A nanobody against a Mucilaginibacter nuclear transport factor 2 family protein

The target, a nuclear transport factor 2 family protein from Mucilaginibacter: MIDQHLTDRNKALVRSFYEGGTDSEAKAYGEIFLPEFEVTAPNYLPWGGTSNLQAYLDDVLHQVTAVLDFKRCEIISLVGENEHIIILINIALVGTADRINISEHWTIKDNKALSLWVAYFEPEALMQLIAKNAAAAV

The starting nanobody, numbered sequentially along its chain: EVQLVESGGGLVQAGGSLRLFCAASGFTFSKSIMAWLRQAPGKRREWVALILPSGFKFYADSVKDRFTISRDNAKNTVSLQMNSLKPEDTAIYFCARVRLGESPLWGQGTQVTVSS

Here is the predicted structure of the unmutated complex.
Amino acid sequence: MIDQHLTDRNKALVRSFYEGGTDSEAKAYGEIFLPEFEVTAPNYLPWGGTSNLQAYLDDVLHQVTAVLDFKRCEIISLVGENEHIIILINIALVGTADRINISEHWTIKDNKALSLWVAYFEPEALMQLIAKNAAAAV
Amino acid sequence: EVQLVESGGGLVQAGGSLRLFCAASGFTFSKSIMAWLRQAPGKRREWVALILPSGFKFYADSVKDRFTISRDNAKNTVSLQMNSLKPEDTAIYFCARVRLGESPLWGQGTQVTVSS
């Protein structure tokens, strides 16, 4: 049974992660994420696998924002059913004109993020940027 | 404390092979990008190969098809198999831990000398 009130509230919350916010302030994360939060990404990425909240904040998010430009992010679609919210975004690769589509699958509990599962469509340009950035850093 | 200790360097004749090793500690090795870089006398430090946590590998054009990077997450080691060595490969070789958006950390290096 779909609770439309819950679904709409969760959709609005997830939309705010992309349109209304910066997550650069550490003191705000307790308002966004449950302590048991986990993010899952494809194993071929440097941040691949499943990471807990601490690893997400200290490592995953830092590496992600080095190559994905959330200031140049467009929402293609946002759909949901109760606690499960799926957002398809088109996002620019940092320092380039290239863009990538990413499907981000959120689970929301008690108005906070419980989990995030991420799928990358045609990730070759992203993988090339990752390699270039890693090579340039040395 | 992050530590990276390279080994396996030495003197080898052109056309020969050598295998370098890097023992890593003080960080979550299995989640880190690892790289080899080198610095020849009078030249800038340059990257040679890198390997993602997943095992995807990337190589500088000058060593592609001759060098192979690999990792062993159980032993916290990364290695570089160097085949068909040329005098131009003579350098100090460094193992590095890379995090996107940050300056890398690297070890003391191991000398590789390729005689003609």

All structures and binding outcomes here were computed, and none was measured in an experiment.

Round 1. L52F+G101M was strongly disfavored by the calculation. The nanobody's L52, in CDR2, had grazed target Y44, P46, M127 and I130, while G101, in CDR3, lay at the edge of target H62 and A66. With both enlarged, no reliable complex emerged. Light contact may not have meant spare room, and the starting design remained the template.

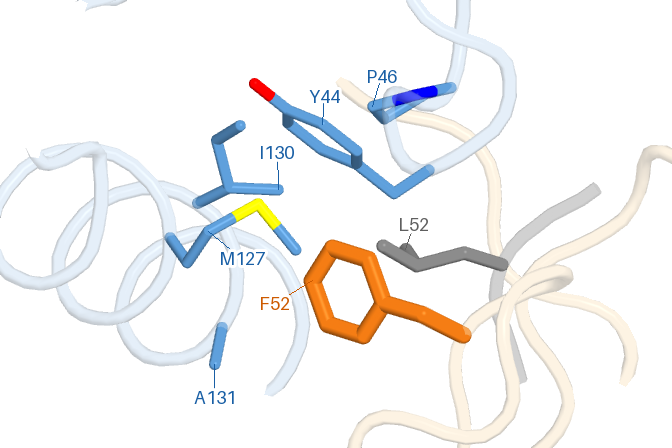
L52F beside target Y44, P46, M127 and I130, with the old side chain gray, the new one orange and target residues blue. These views use one predicted model apiece and draw its polar contacts as dashes; some don't hold up in repeat predictions, and the text doesn't count them.

Round 2. L100N+G101L gave a poorer predicted binder. In CDR3, L100 had rested against target Q63, I130, N133 and A134. Asparagine kept Q63 and hydrogen-bonded to the backbone of H62, but left the others. The new L101 met H62 as the nanobody's E102 lost it. The hydrogen bond probably did not repay the lost hydrophobic packing, and the template stayed.

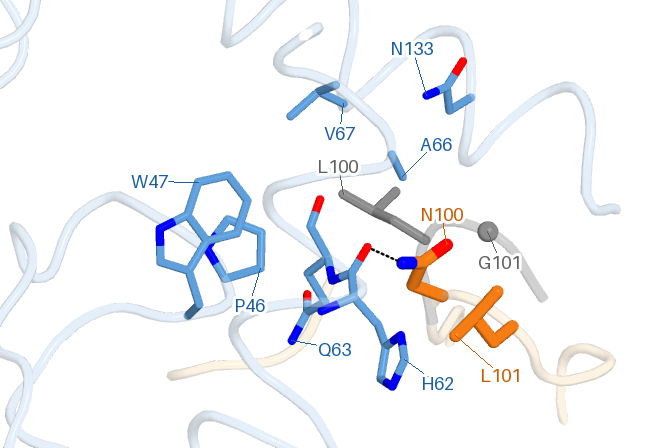
L100N+G101L with target H62, Q63, A66 and N133.

Round 3. With L100E+G101F, the modelled interface deteriorated. Glutamate only brushed target Q63 and A66, giving up the leucine's packing. F101 settled on target A66 and the nanobody's L52 gained I130, while E102 left H62. A charged side chain seemed ill suited to this partly greasy patch, and neither swap was kept.

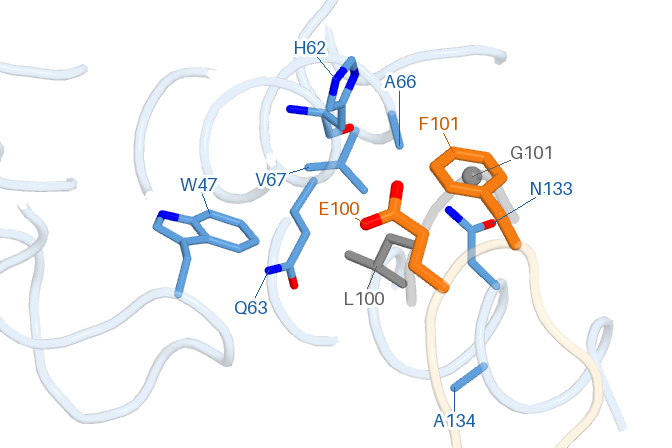
L100E+G101F with target H62, Q63, A66 and A134.

Round 4. L50F+L52K was predicted to be severely damaging. L50, in CDR2, had lain against target A134 and A135, and the variant could not be placed with confidence. Phenylalanine may have crowded those alanines, or lysine may have brought a charge too near target M127 and I130. The template was unchanged.

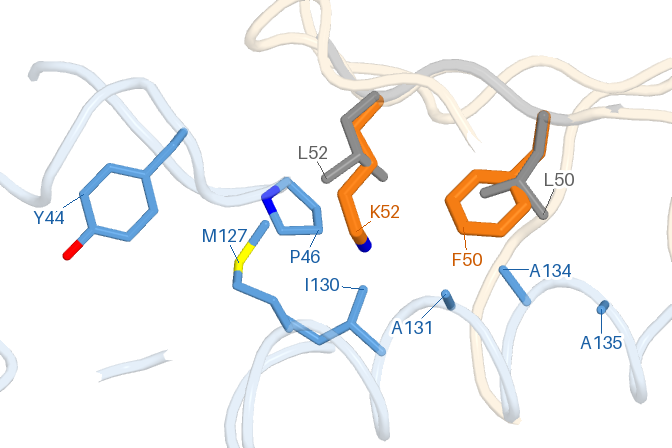
L50F+L52K overlaid on the template's pose, with target M127, I130, A134 and A135.

Round 5. L52R+P104L was computed to be highly unfavorable. P104, in CDR3, had covered target A137 and V138, and no dependable binding mode survived. Either swap could have been responsible, but phenylalanine, lysine and arginine at 52 had now all accompanied this result, suggesting a site with little room beyond leucine. Both were dropped.

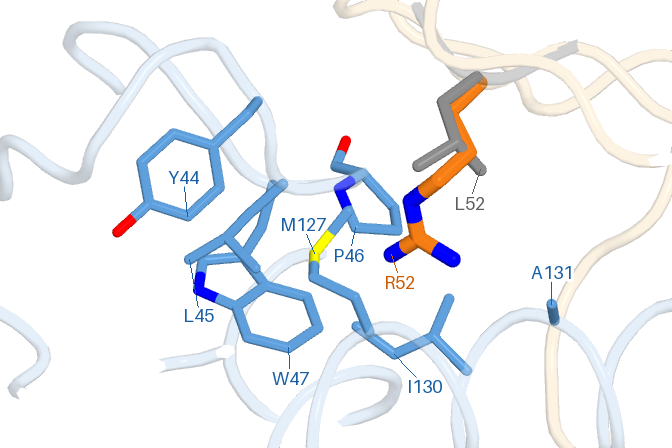
L52R overlaid on the template's pose, with target Y44, P46, M127 and I130.

Round 6. R99F+L100D made a far poorer predicted binder. R99, in CDR3, had formed a salt bridge with target D59 and a hydrogen bond to the backbone of D58. The pair removed that positive charge and replaced the neighboring leucine with an acid, plausibly a bad match for an acidic stretch of target. No credible complex formed, so the template stood.

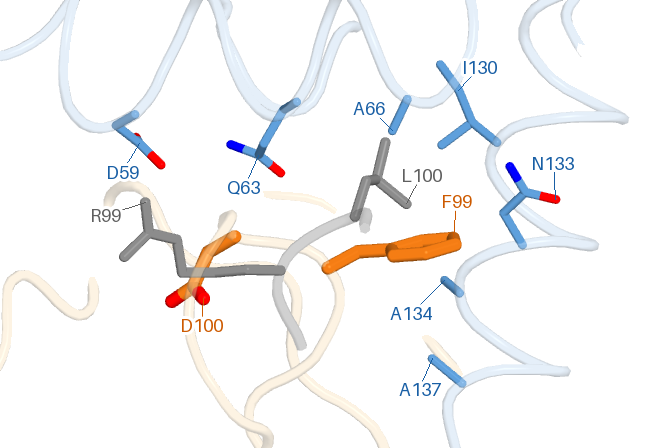
R99F+L100D overlaid on the template's pose, with target D59, Q63, I130 and A134.

Round 7. The calculation disfavored P53A+P104G. P53, in CDR2, had leaned on target P46, whereas alanine found no lasting partner. G104 traded packing on target A137 and V138 for a backbone hydrogen bond with A137. The nanobody's L50 gained A131, but its K31, W47 and E102 lost contacts with target G48, V138 and H62, respectively. The prolines likely supplied both surface and loop rigidity, and they stayed.

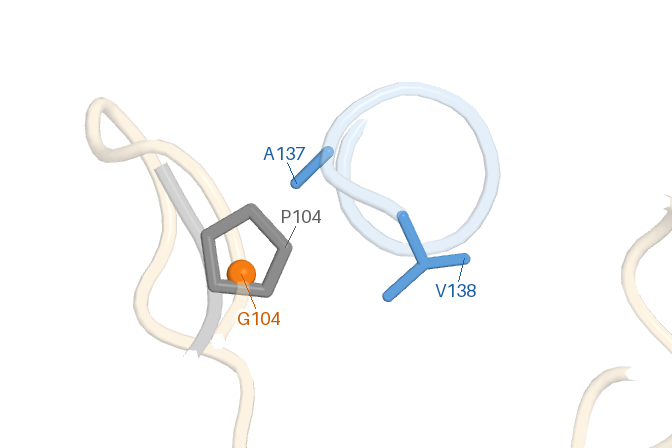
P104G with target A137 and V138.

Round 8. F56Y+F58L was favored by the calculation. In CDR2, F56 had touched target Y44 and M127; tyrosine left Y44 and lay along the helix at M127, Q128 and A131. L58 kept the phenylalanine's contact with A131. The nanobody's L50 and L52 gained A131 and I130, respectively, although E102 lost H62. CDR2 apparently sat more snugly on the helix, and the pair entered the template with the credit shared.

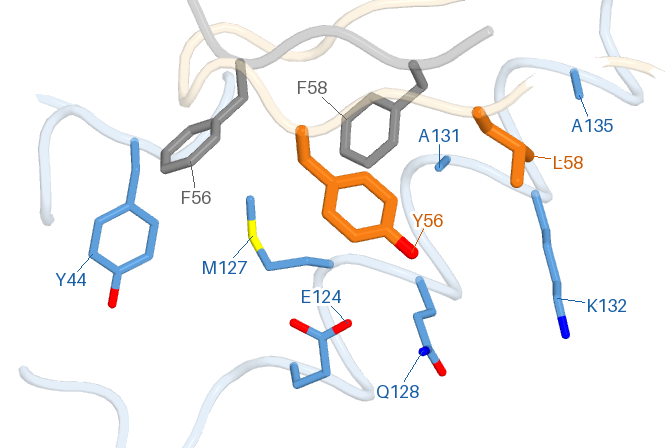
F56Y+F58L with target Y44, M127, Q128 and A131.

Round 9. With I33L+P53D, the modelled interface deteriorated sharply. I33, in CDR1, had bridged target P46 and A134, and P53 had also rested on P46. The variant had no trustworthy placement. Reshaping one hydrophobic partner of that proline and making the other acidic may have undone the patch. Neither swap was retained.

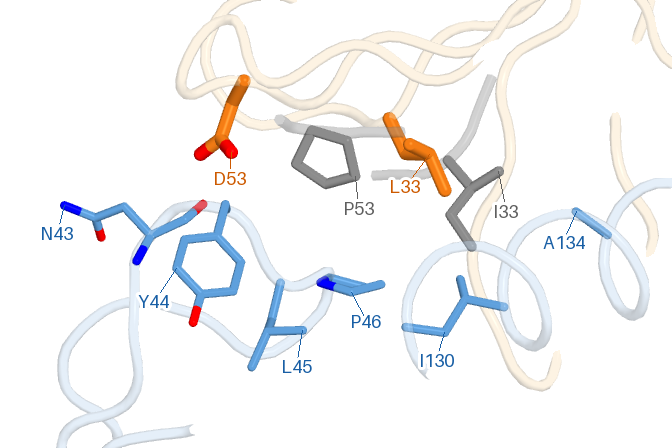
I33L+P53D with target Y44, P46 and A134.

Round 10. K31R+L100Y was predicted to be advantageous. In CDR1, arginine preserved the lysine's hydrogen bond to the backbone of target G48, packed against that residue and added a hydrogen bond to N43. At 100, leucine had been touching target Q63 and I130; tyrosine instead spread over H62, Q63 and A66. The nanobody's L52, Y56 and V98 gained A131, E124 and V138, respectively, while P104 lost A137. The broad guanidinium group and aromatic ring may both have helped, and this became the template.

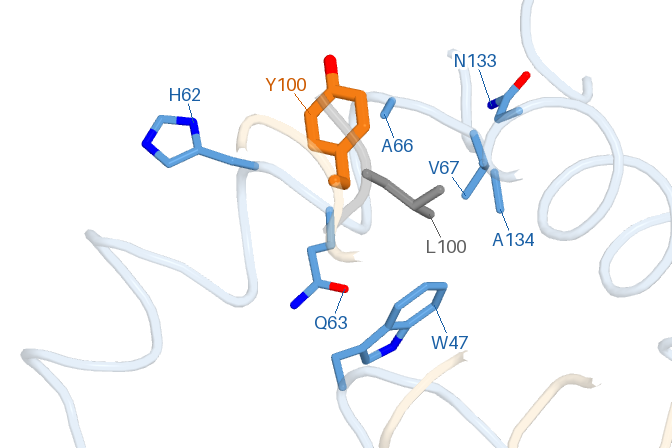
L100Y with target H62, Q63 and A66.

Round 11. S54W+Y100N was heavily disfavored by the calculation. S54, in CDR2, had sat against target Y44, joined by a hydrogen bond between their backbones. No convincing complex remained. Tryptophan was perhaps too bulky for so close an approach, while asparagine removed the ring from target H62, Q63 and A66. The template held.

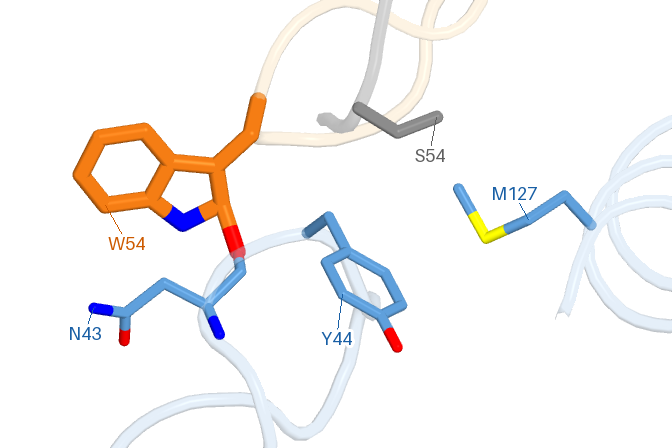
S54W with target N43, Y44 and M127.

Round 12. L50Q+Y56K was computed to be very unfavorable. L50 had covered target A131, A134 and A135, and Y56 had stretched across E124, M127, Q128 and A131. The variant's position became uncertain. Lysine might in principle have paired with E124, but this alanine-rich helix face seemed to need nonpolar cover. The swaps were discarded.

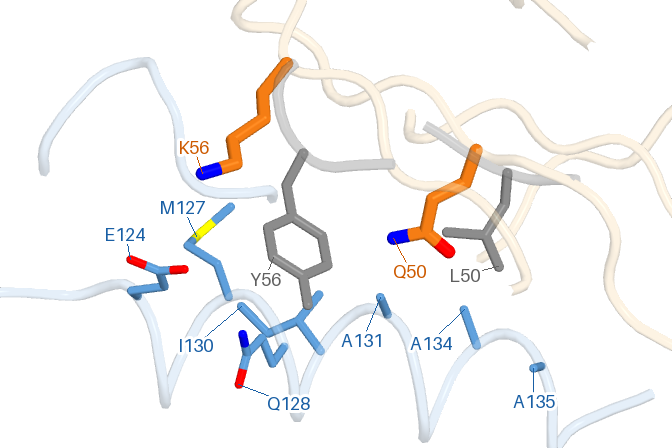
L50Q+Y56K overlaid on the template's pose, with target E124, M127, A131 and A134.

Round 13. S54G+Y100L was predicted to be tolerated, with no clear change. Glycine lost the backbone hydrogen bond and barely reached target Y44. Leucine left H62 and A66, returned to Q63, I130, N133 and A134, and made a backbone hydrogen bond with Q63. The nanobody's P104 regained A137, but R31, Y56 and V98 lost N43, E124 and V138, respectively. Gains and losses apparently balanced, and the template kept S54 and Y100.

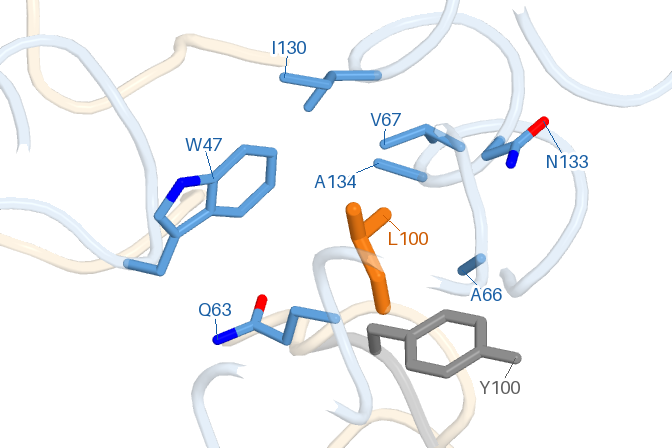
Y100L with target Q63, I130, N133 and A134.

Round 14. With S54G+V98I, the modelled interface improved. This time G54 retained the backbone hydrogen bond to target Y44, which needs no side chain. I98, in CDR3, touched target A134 and V138 just as valine had. Its extra carbon may have filled the space better, but the contacts alone did not explain the gain. Both swaps joined the template.

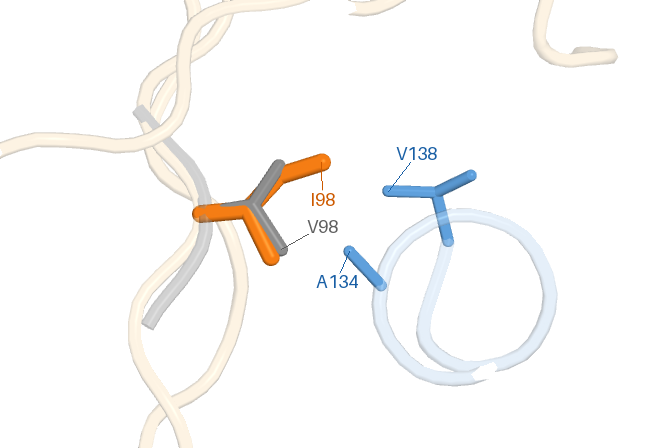
V98I with target A134 and V138.

Round 15. L58G+Y100H yielded a poorer predicted binder. L58 had packed against target A131 and K132, and glycine made no stable contact. Histidine kept target Q63 but lost the tyrosine's H62 and A66. Each swap shed packing surface, which probably explained the decline, and the template stayed.

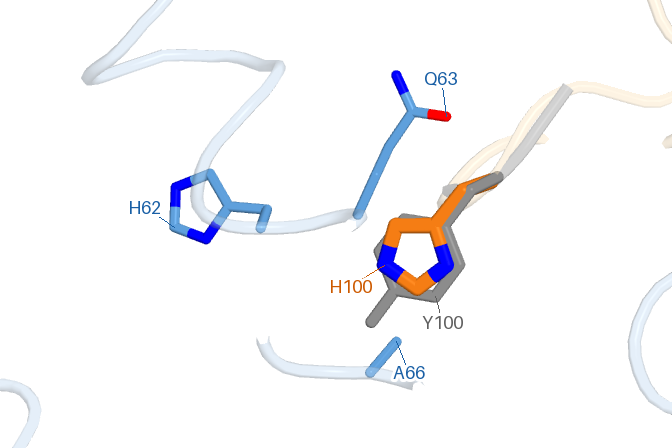
Y100H with target H62, Q63 and A66.

The best design was the template from round 14, carrying K31R+S54G+F56Y+F58L+V98I+L100Y. It had a confidently modelled interface and was a far better predicted binder than the start.

Its sequence: EVQLVESGGGLVQAGGSLRLFCAASGFTFSRSIMAWLRQAPGKRREWVALILPGGYKLYADSVKDRFTISRDNAKNTVSLQMNSLKPEDTAIYFCARIRYGESPLWGQGTQVTVSS

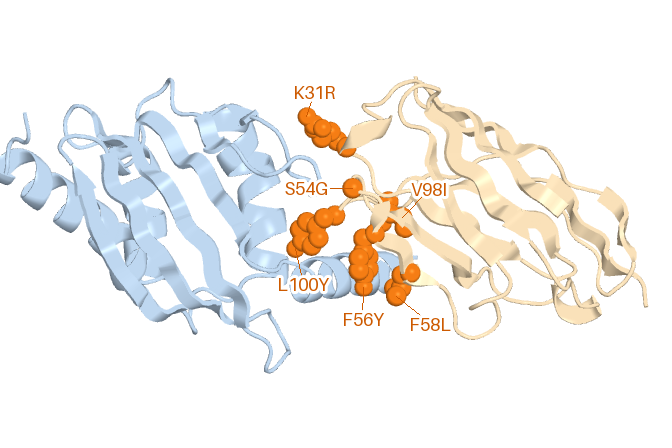
The whole final complex, with the target pale blue, the nanobody pale orange and side chains that differ from the start as orange spheres.

What did this target want? Since swaps always came in pairs, single-position preferences remained inferences. The predictions favored hydrophobic cover along the target stretch from M127 to V138: leucines at nanobody positions 50, 52 and 58, tyrosine at 56, and isoleucines at 33 and 98, with framework L37 and W47 and the CDR3 residue P104 around target V138.

Against the target loop from Y44 to G48, they favored proline at 53, a small residue at 54 allowing backbone pairing, and arginine at 31. On the helix bearing target D59 to A66, they favored arginine at 99 for the salt bridge and a substantial hydrophobic side chain at 100, tyrosine or leucine.

The predictions argued against bulk or charge at 52, a large ring at 54, polar replacements at 50, lysine at 56, and acidic or smaller polar residues at 100. They also disfavored pairs that enlarged G101, removed the prolines or stripped the side chain from 58.